The nanobody covers an exposed, largely strand-built surface on a bacterial gamma-butyrobetaine hydroxylase-like N-terminal domain-containing protein. Two stretches of the target matter most: one near its start that mixes charged and apolar side chains, and a more apolar one near its middle. Everything that follows is computed, not measured: the structures are modelled, and binding is judged in silico from a model's score of the interface.

Target sequence: MIAPKEIRKQGGKSLKITWSDNHPSEYTFRLLRQNCQCAMCVDERSGAQILKKEEVPVALDGLQVNIVGNYALGITFGDGHSTGIFVYKHLRKICPCEQCKAESKPAEAKIYLDKEDLKTRVD

Starting nanobody: EVQLVESGGGLVQPGGSLRLSCAASGRISSTYFIGWFRQAPGKGRELVASIAWSGDLKYYPDSVEGRFTISRDNAKRMVYLQMNSLRAEDTAVYYCAASRKLLGPDEPAYWGQGTQVTVSS

The two are predicted to dock like this:
Amino acid sequence: MIAPKEIRKQGGKSLKITWSDNHPSEYTFRLLRQNCQCAMCVDERSGAQILKKEEVPVALDGLQVNIVGNYALGITFGDGHSTGIFVYKHLRKICPCEQCKAESKPAEAKIYLDKEDLKTRVD
Amino acid sequence: EVQLVESGGGLVQPGGSLRLSCAASGRISSTYFIGWFRQAPGKGRELVASIAWSGDLKYYPDSVEGRFTISRDNAKRMVYLQMNSLRAEDTAVYYCAASRKLLGPDEPAYWGQGTQVTVSS
């Protein structure tokens, strides 16, 4: 079960988390805000994005971080948004490091490329 | 009732190290953090590190980046602050406190009396 072991606020603009598997993640508060899944940011019924991600301030601060249950962080952002609850599995999934990006893409890309490549070339 | 008693302050040269101790007595909820705060003359109190009373979670603000390490010894009911590479601007009264918040402004429920740290050449 994934959980944070250490959290550092870096330069007033990012949060560095060392996870229970020792993986290091660094999130700007802007990135966290852009990935907020609360009802003010994402329509729960349709999944449509309500938040316009480009409108999130570039230099967004995190004002308060709280533990929520055993599985999430609550974050209050410098733009006044306080309804953000970030499940640890979600945070771990959106880690922006190159290793995590590479691991999330190859399986999906392989599946899609195989199907579309076959369609295109076997005509 | 929770009581917190700090020790380990003193005079140290720039670049030196110092270890502060916080002895906790009474019942502390598992949802609390023990934090170290400091107050320089004429300034407000600022958090420099915190650690969950239960579990392994630690937090460090950006003002002490990399120079301070917090730890806990549950058997002794002690929380420690290891301070390395000390600078003149680290001169302050250091307080141990118990809080439900990890980051940001909050009023801790319990405070110690403080221990003076002076960094002077």

Residues are numbered sequentially along each chain, not by an antibody scheme. The first target stretch runs from P4 to G11 and the second from G62 to I67, with L73 nearby. In the starting nanobody, CDR2 and the framework just after it serve the first stretch. L57 lies against target P4, K5, E6, I7 and I67, while K58, Y60 and D62 form backbone hydrogen bonds with K5, I7 and K9. Y59 covers I7, R8 and K9. CDR3 serves the second stretch: K101 contacts Q64 and N66, L102 contacts V65, and L103 reaches K9, Q64 and V65. From CDR1, F33 touches I67. The starting nanobody is the first template, and each design is compared with the template of its moment.

## Design 1: Y59F + L103M

The first design pairs Y59F in CDR2 with L103M in CDR3. It outperforms the template in silico and replaces it. Y59 sits on target I7, R8 and K9; F59 keeps I7 and K9 but not R8. M103 holds K9 and V65, exchanges Q64 for L63, and gains a backbone hydrogen bond with V65. The flexible, apolar methionine probably suits this mixed surface, though the pair does not show which mutation matters more.

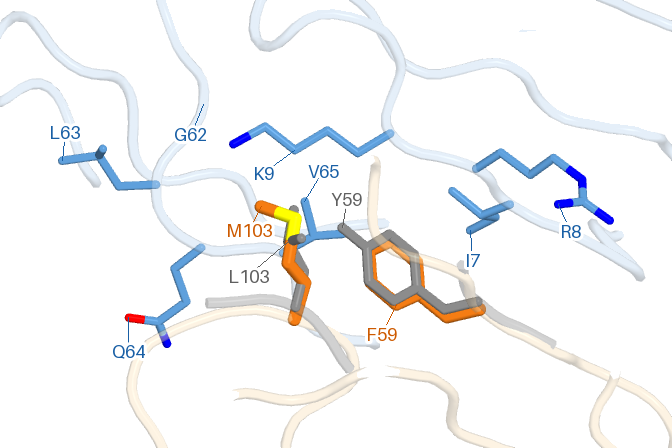
Close-up of Y59F and L103M, with old side chains gray, new ones orange and target residues, including I7, K9, L63 and V65, blue. Only one of the repeated predictions is pictured each time, with dashes for its possible hydrogen bonds; the text goes by what most predictions agree on, which may be fewer bonds.

## Design 2: A52P + P108A

Here A52P in CDR2 is combined with P108A in CDR3. The design scores below the template in silico, which is retained. Neither position has a steady target contact before or after the change. The one recorded difference lies elsewhere: L102 loses its backbone hydrogen bond with target V65. Both mutations involve proline, which restricts the backbone, so an indirect effect on loop shape is possible.

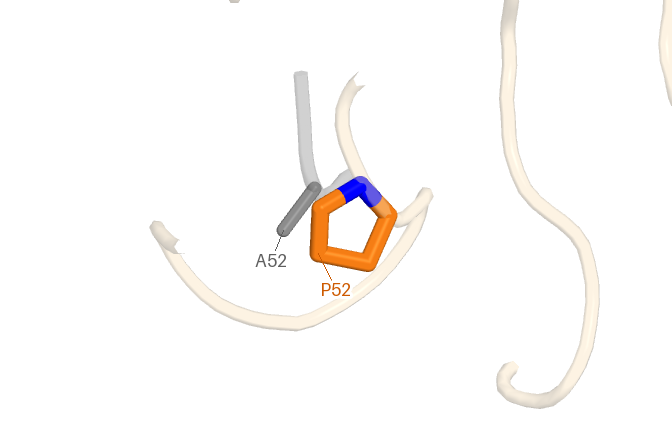
Close-up of A52P, with no target residue near enough to be drawn.

## Design 3: L57V + L102I

L57V in CDR2 and L102I in CDR3 both substitute one apolar side chain for another. Together they are predicted to diminish binding greatly, and the template stays. L57 packs across target P4, K5, E6, I7 and I67; V57 loses E6 and only grazes the rest. I102 keeps both the contact and the backbone bond with V65. The smaller valine plausibly fills less of the surface that leucine covers, although the two mutations are not separated.

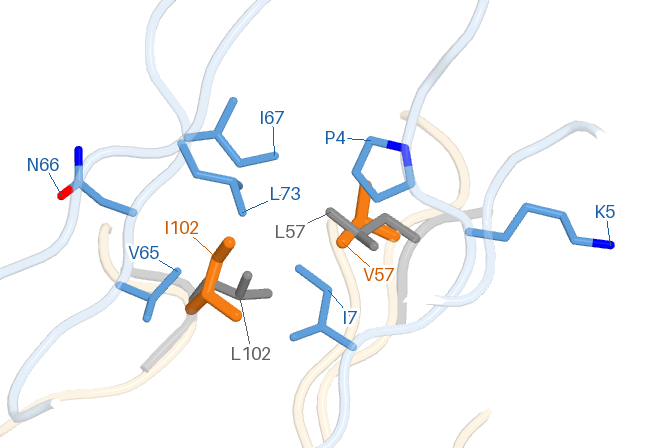
Close-up of L57V and L102I beside target P4, K5, I7, V65 and I67.

## Design 4: L102Y

A single mutation, L102Y, tests CDR3 at the residue facing target V65. Predicted affinity decreases sharply, and the template is unchanged. L102 both packs against V65 and bonds to its backbone, whereas the model cannot place Y102 reliably. A larger side chain with a polar hydroxyl is probably a poor match for this apolar spot. Because nothing else changes, the loss belongs to this mutation.

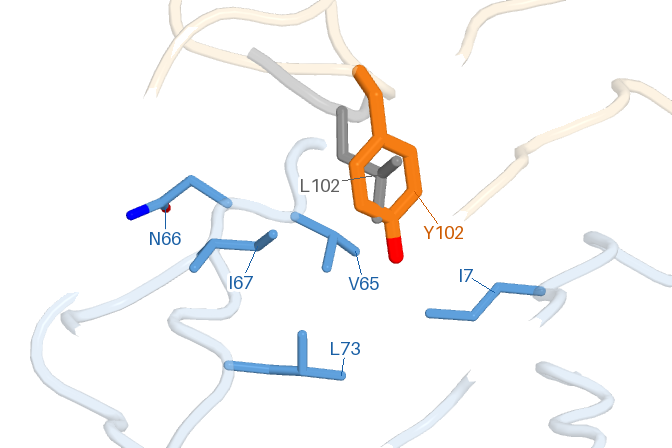
Close-up of L102Y beside target I7, V65, N66, I67 and L73.

## Design 5: F59Y + L102V

F59Y restores the original CDR2 tyrosine, and L102V trims the CDR3 leucine. The pair underperforms the template in silico and is not carried forward. Y59 makes the same contacts as F59, with target I7 and K9. V102 keeps its backbone bond and packing with V65, and even adds N66 and I67. The contacts therefore do not explain the decline, nor do they show which mutation causes it.

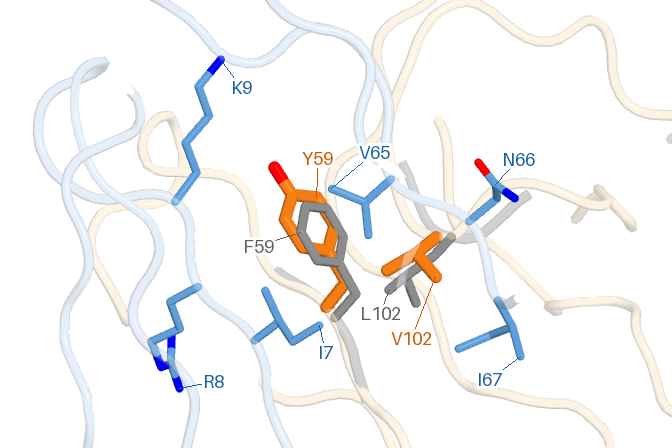
Close-up of F59Y and L102V beside target I7, K9, V65, N66 and I67.

## Design 6: S99I + K101H

Both mutations, S99I and K101H, fall in CDR3. This design is predicted to boost binding and becomes the template. Position 99 has no steady target contact with either residue, and H101 rests on target Q64 just as K101 does. D62 meanwhile loses side-chain hydrogen bonds to the backbones of G11 and G12, so the listed contacts do not account for the gain. Exchanging lysine's full charge for a smaller polar ring may help, but S99I could contribute as much.

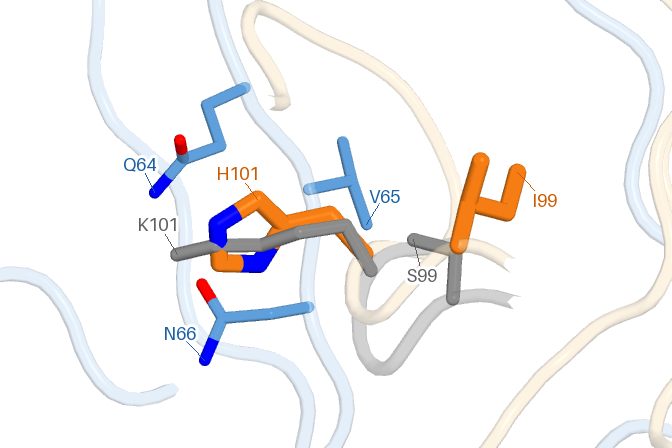
Close-up of S99I and K101H beside target Q64, V65 and N66.

## Design 7: L102I + M103I

L102I and M103I place two isoleucines side by side in CDR3. Predicted affinity decreases, and the template remains. I102 preserves the backbone bond and packing with target V65 but contacts I67 in place of I7. I103 keeps K9, V65 and its backbone bond, yet gives up L63 and Q64. F59 gains R8, and D62 regains its bonds to the G11 and G12 backbones, evidently without compensating. Isoleucine's shorter reach than methionine's is one plausible cause.

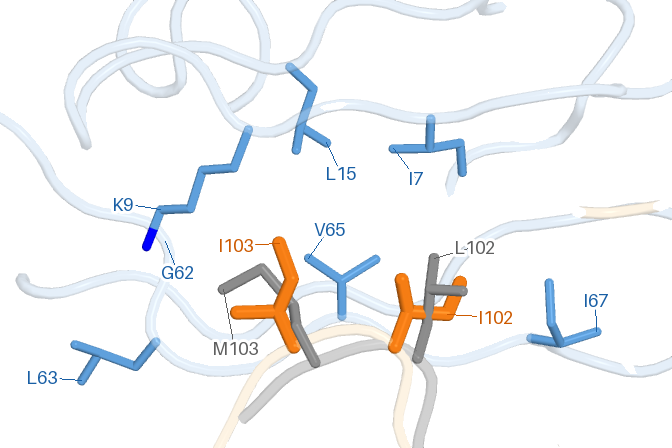
Close-up of L102I and M103I beside target I7, K9, L63, V65 and I67.

## Design 8: D56F + L57F

D56F and L57F put adjacent phenylalanines in CDR2. The design scores far below the template in silico and is dropped. D56 only grazes target K5, while L57 covers P4, K5, E6, I7 and I67. Neither phenylalanine is placed with any certainty. The bulk of two aromatic rings may be hard to fit here, and the lost aspartate charge near K5 may also count; the pair cannot divide the blame.

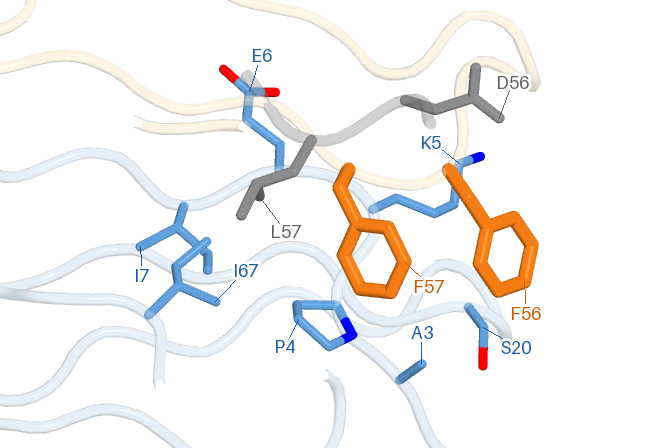
Close-up of D56F and L57F beside target P4, K5, E6, I7 and I67.

## Design 9: L102F + G104S

In CDR3, L102F adds an aromatic ring and G104S a small polar side chain. The design is predicted to bind less well than the template, which stays in place. F102 keeps target I7 and V65 and adds N66, I67 and L73. However, the backbone bonds from 102 and 103 to V65 both disappear. S104 retains only a marginal touch on Q64, and D62 gains a bond to the G11 backbone. The wider apolar contact apparently does not repay the lost backbone pairing.

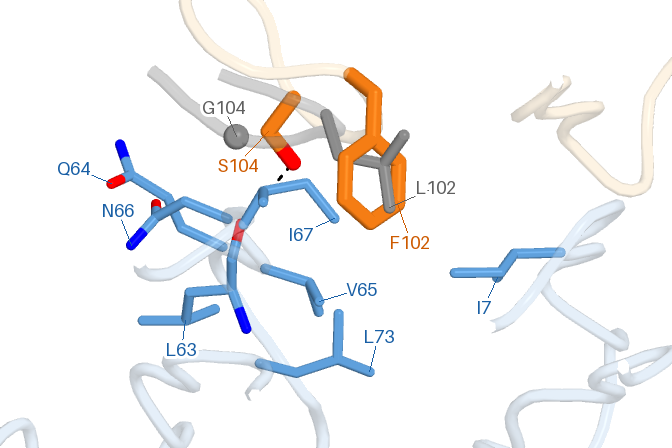
Close-up of L102F and G104S beside target I7, L63, V65, I67 and L73.

## Design 10: L57Y + K58T

L57Y and K58T alter neighbouring CDR2 residues. Predicted affinity falls steeply, so the template is kept. L57 supplies the broad packing on target P4, K5, E6, I7 and I67, and K58 forms backbone hydrogen bonds with K5 and I7. The model settles on no dependable position for Y57 or T58. Tyrosine's size and polar hydroxyl probably suit leucine's place poorly, but K58T may share responsibility.

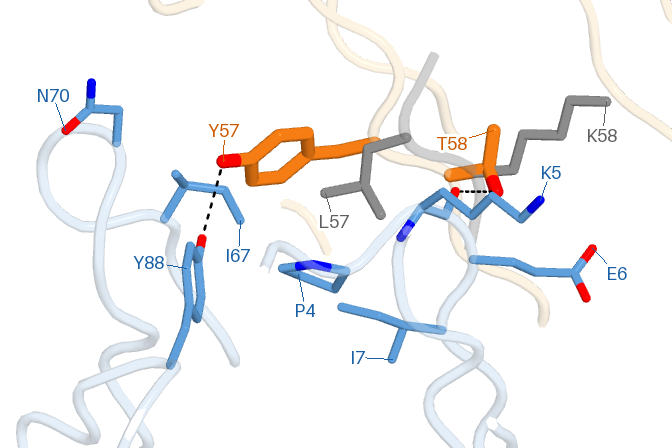
Close-up of L57Y and K58T beside target P4, K5, E6, I7 and I67.

## Design 11: F33L

F33L is made alone in CDR1. It outperforms the template in silico and takes its place. F33 packs against target I67, while the smaller L33 touches it only lightly. The gain thus comes with less contact, and the interface does not explain it; relief of crowding by the smaller side chain is only a possibility.

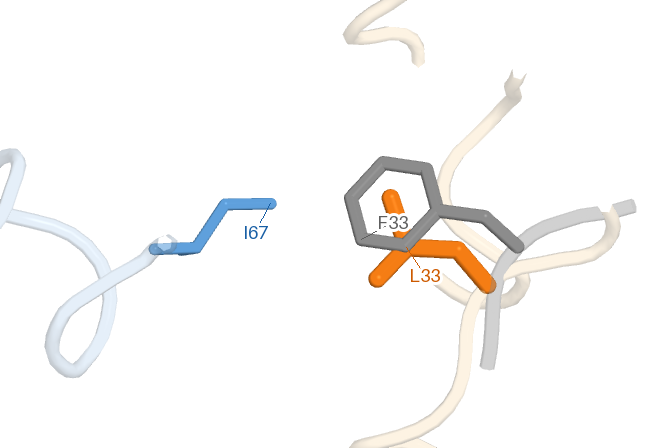
Close-up of F33L beside target I67.

## Design 12: A52M + L102H

A52M enlarges a CDR2 side chain, and L102H brings a polar ring into CDR3. Together they are predicted to diminish binding severely, leaving the template as it was. A52's slight touch on target I67 vanishes with M52. H102 loses the backbone bond and packing at V65 and I67, reaching only G69 faintly. The whole pose shifts: F59 leaves K9 for V65 and I67, H101 moves onto I67, and L57 loses E6 and I67. Polar histidine is probably ill suited to the apolar ground beneath L102.

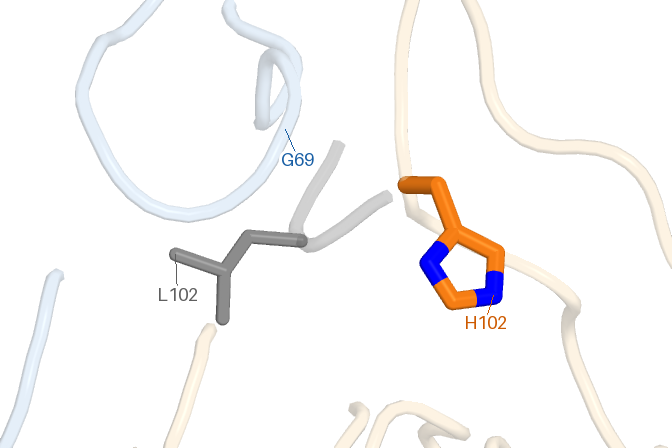
Close-up of L102H beside target G69, with the old binder laid onto the new pose.

## Design 13: L33P + L102F

L33P changes CDR1 while L102F returns an aromatic ring to CDR3. The design falls far below the template in silico and is set aside. P33 loses the light touch on target I67. F102 keeps its backbone bond with V65 and its packing on I67, but no longer packs on V65. M103 loses L63, while H101 gains a hydrogen bond to N66. Proline may disturb the CDR1 backbone, though the pair leaves this unproven.

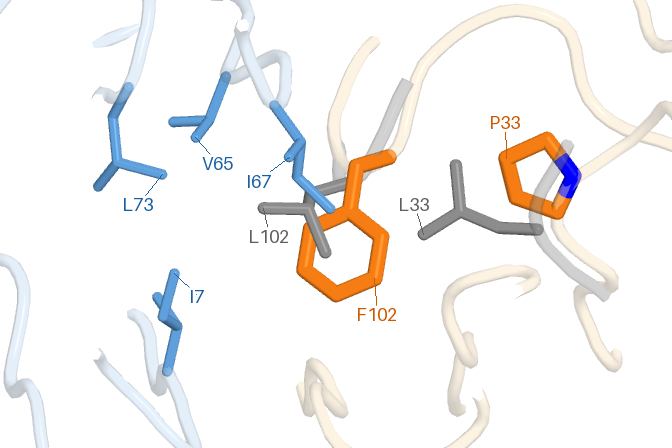
Close-up of L33P and L102F beside target I7, V65, I67 and L73.

## Design 14: A52P + H101N

A52P reappears in CDR2, now with H101N in CDR3. This time predicted affinity increases, and the design becomes the template. P52 packs on target I67, which A52 only brushes. N101 keeps Q64 but gives up N66. The added apolar contact on I67 may help, while N101 shows that a small polar residue is tolerated. A52P's earlier appearance came with P108A on a different template, so its effect may depend on context.

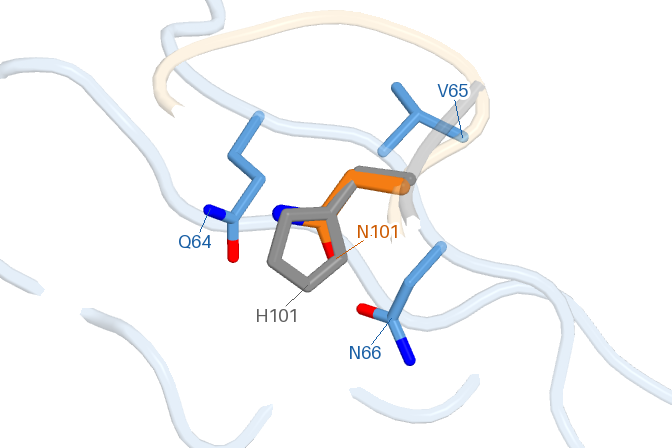
Close-up of H101N beside target Q64, V65 and N66.

## Design 15: N101L + P105F

N101L and P105F make two CDR3 positions larger and more apolar or aromatic. The result is a large predicted loss of binding, and the template holds. N101 packs on target Q64, and the backbone of P105 bonds to Q64. Neither replacement has a trustworthy modelled position. Leucine cannot offer asparagine's polarity beside Q64, and phenylalanine is bulkier than proline; either could contribute.

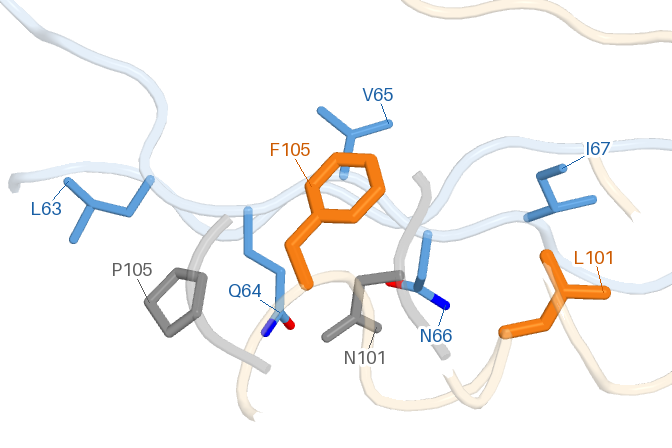
Close-up of N101L and P105F beside target L63, Q64, V65, N66 and I67, with the variant laid onto the earlier design's pose.

## Design 16: L33R + P52T

L33R puts a charge into CDR1, and P52T replaces the CDR2 proline. The design scores below the template in silico and is not kept. R33 packs on target I67, but T52 loses that contact. The pose shifts, moving F59 from K9 to V65 and I67 and taking L57 off I67. The backbone bond to K9 passes from D62 to S63. Charged arginine is probably a poor partner for apolar I67, although losing P52 may matter equally.

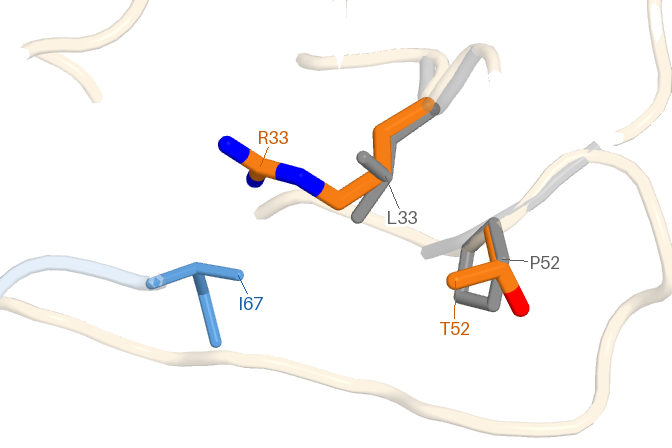
Close-up of L33R and P52T beside target I67, with the old binder laid onto the new pose.

## Design 17: F59Y

F59Y is now made alone in CDR2. It underperforms the template in silico, and F59 stays. Both side chains pack on target I7 and K9, so the contacts reveal no difference. The added hydroxyl may cost something by being buried without a recorded hydrogen bond.

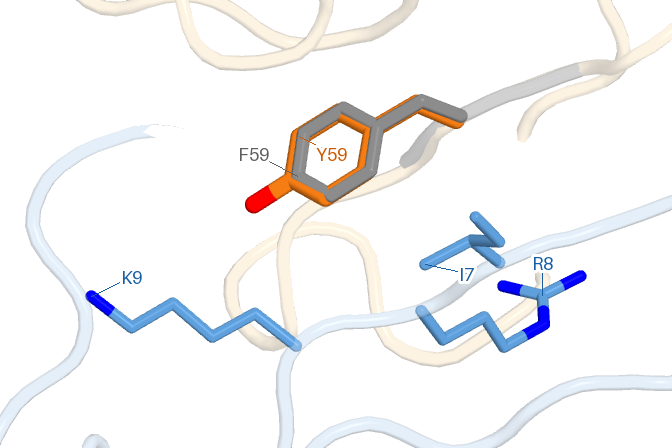
Close-up of F59Y beside target I7, R8 and K9.

## Design 18: M103F + P105F

M103F and P105F introduce two phenylalanines into CDR3. Predicted binding weakens, and the template is retained. M103 spans target K9, L63, Q64 and V65 and bonds to the V65 backbone; F103 contacts only V68. F105 has no steady contact, and the backbone bond to Q64 is gone. The rigid, bulky rings probably fit less well than methionine and proline, but their effects remain joined.

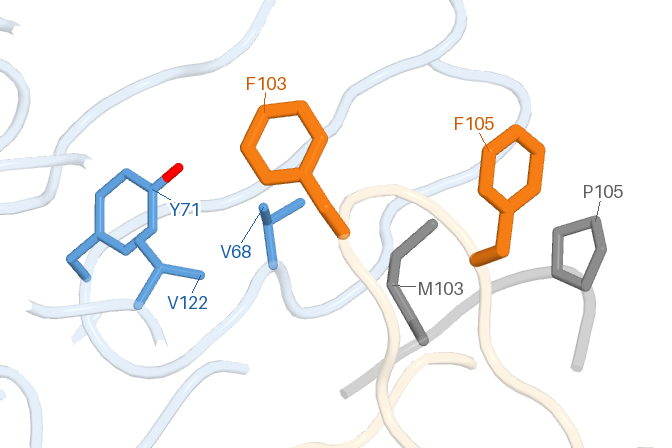
Close-up of M103F and P105F beside target V68, Y71 and V122, with the old binder laid onto the new pose.

## What the target wants from a binder

The best design overall is the one reached with A52P + H101N. It carries F33L, A52P, Y59F, S99I, K101N and L103M relative to the starting nanobody, and its predicted binding is far better.

Final nanobody: EVQLVESGGGLVQPGGSLRLSCAASGRISSTYLIGWFRQAPGKGRELVASIPWSGDLKFYPDSVEGRFTISRDNAKRMVYLQMNSLRAEDTAVYYCAAIRNLMGPDEPAYWGQGTQVTVSS

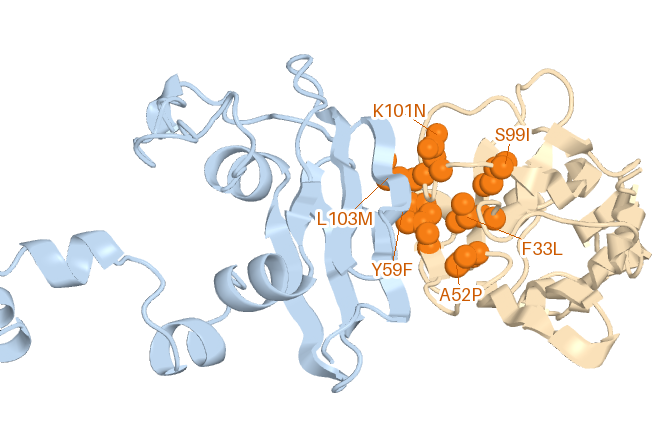
The whole final complex, with the target pale blue, the binder pale orange and the side chains that differ from the start shown as orange spheres.

The predictions favor a binder that pairs its backbone with both target stretches and fills the gaps with well-sized apolar side chains. Against the first stretch, K58, Y60 and D62 provide the backbone bonds, and L57 spreads over P4, K5, E6, I7 and I67. Valine, phenylalanine and tyrosine at 57 all accompany large predicted losses, though always with a second mutation. At 59, phenylalanine is favored over tyrosine, as the single mutation shows.

Against the second stretch, leucine at 102 is the safest choice. Tyrosine fails there on its own, while isoleucine, valine, phenylalanine and histidine appear only in weaker pairs. Methionine at 103 suits the mixed surface of K9, L63, Q64 and V65; isoleucine and phenylalanine there belong to weaker pairs. Position 101 accepts small polar residues beside Q64, and P105 is best left alone, since both designs with phenylalanine there decline.

Around I67, leucine at 33 is favored over phenylalanine, and proline at 52 looks useful in the final context, though not in every one. The predictions advise against added bulk at 57 and 102, polar groups over V65 and I67, and any change that costs the backbone bonds with V65 or Q64. More contact alone is no guide: some designs gain contacts and score worse, while F33L loses contact and scores better.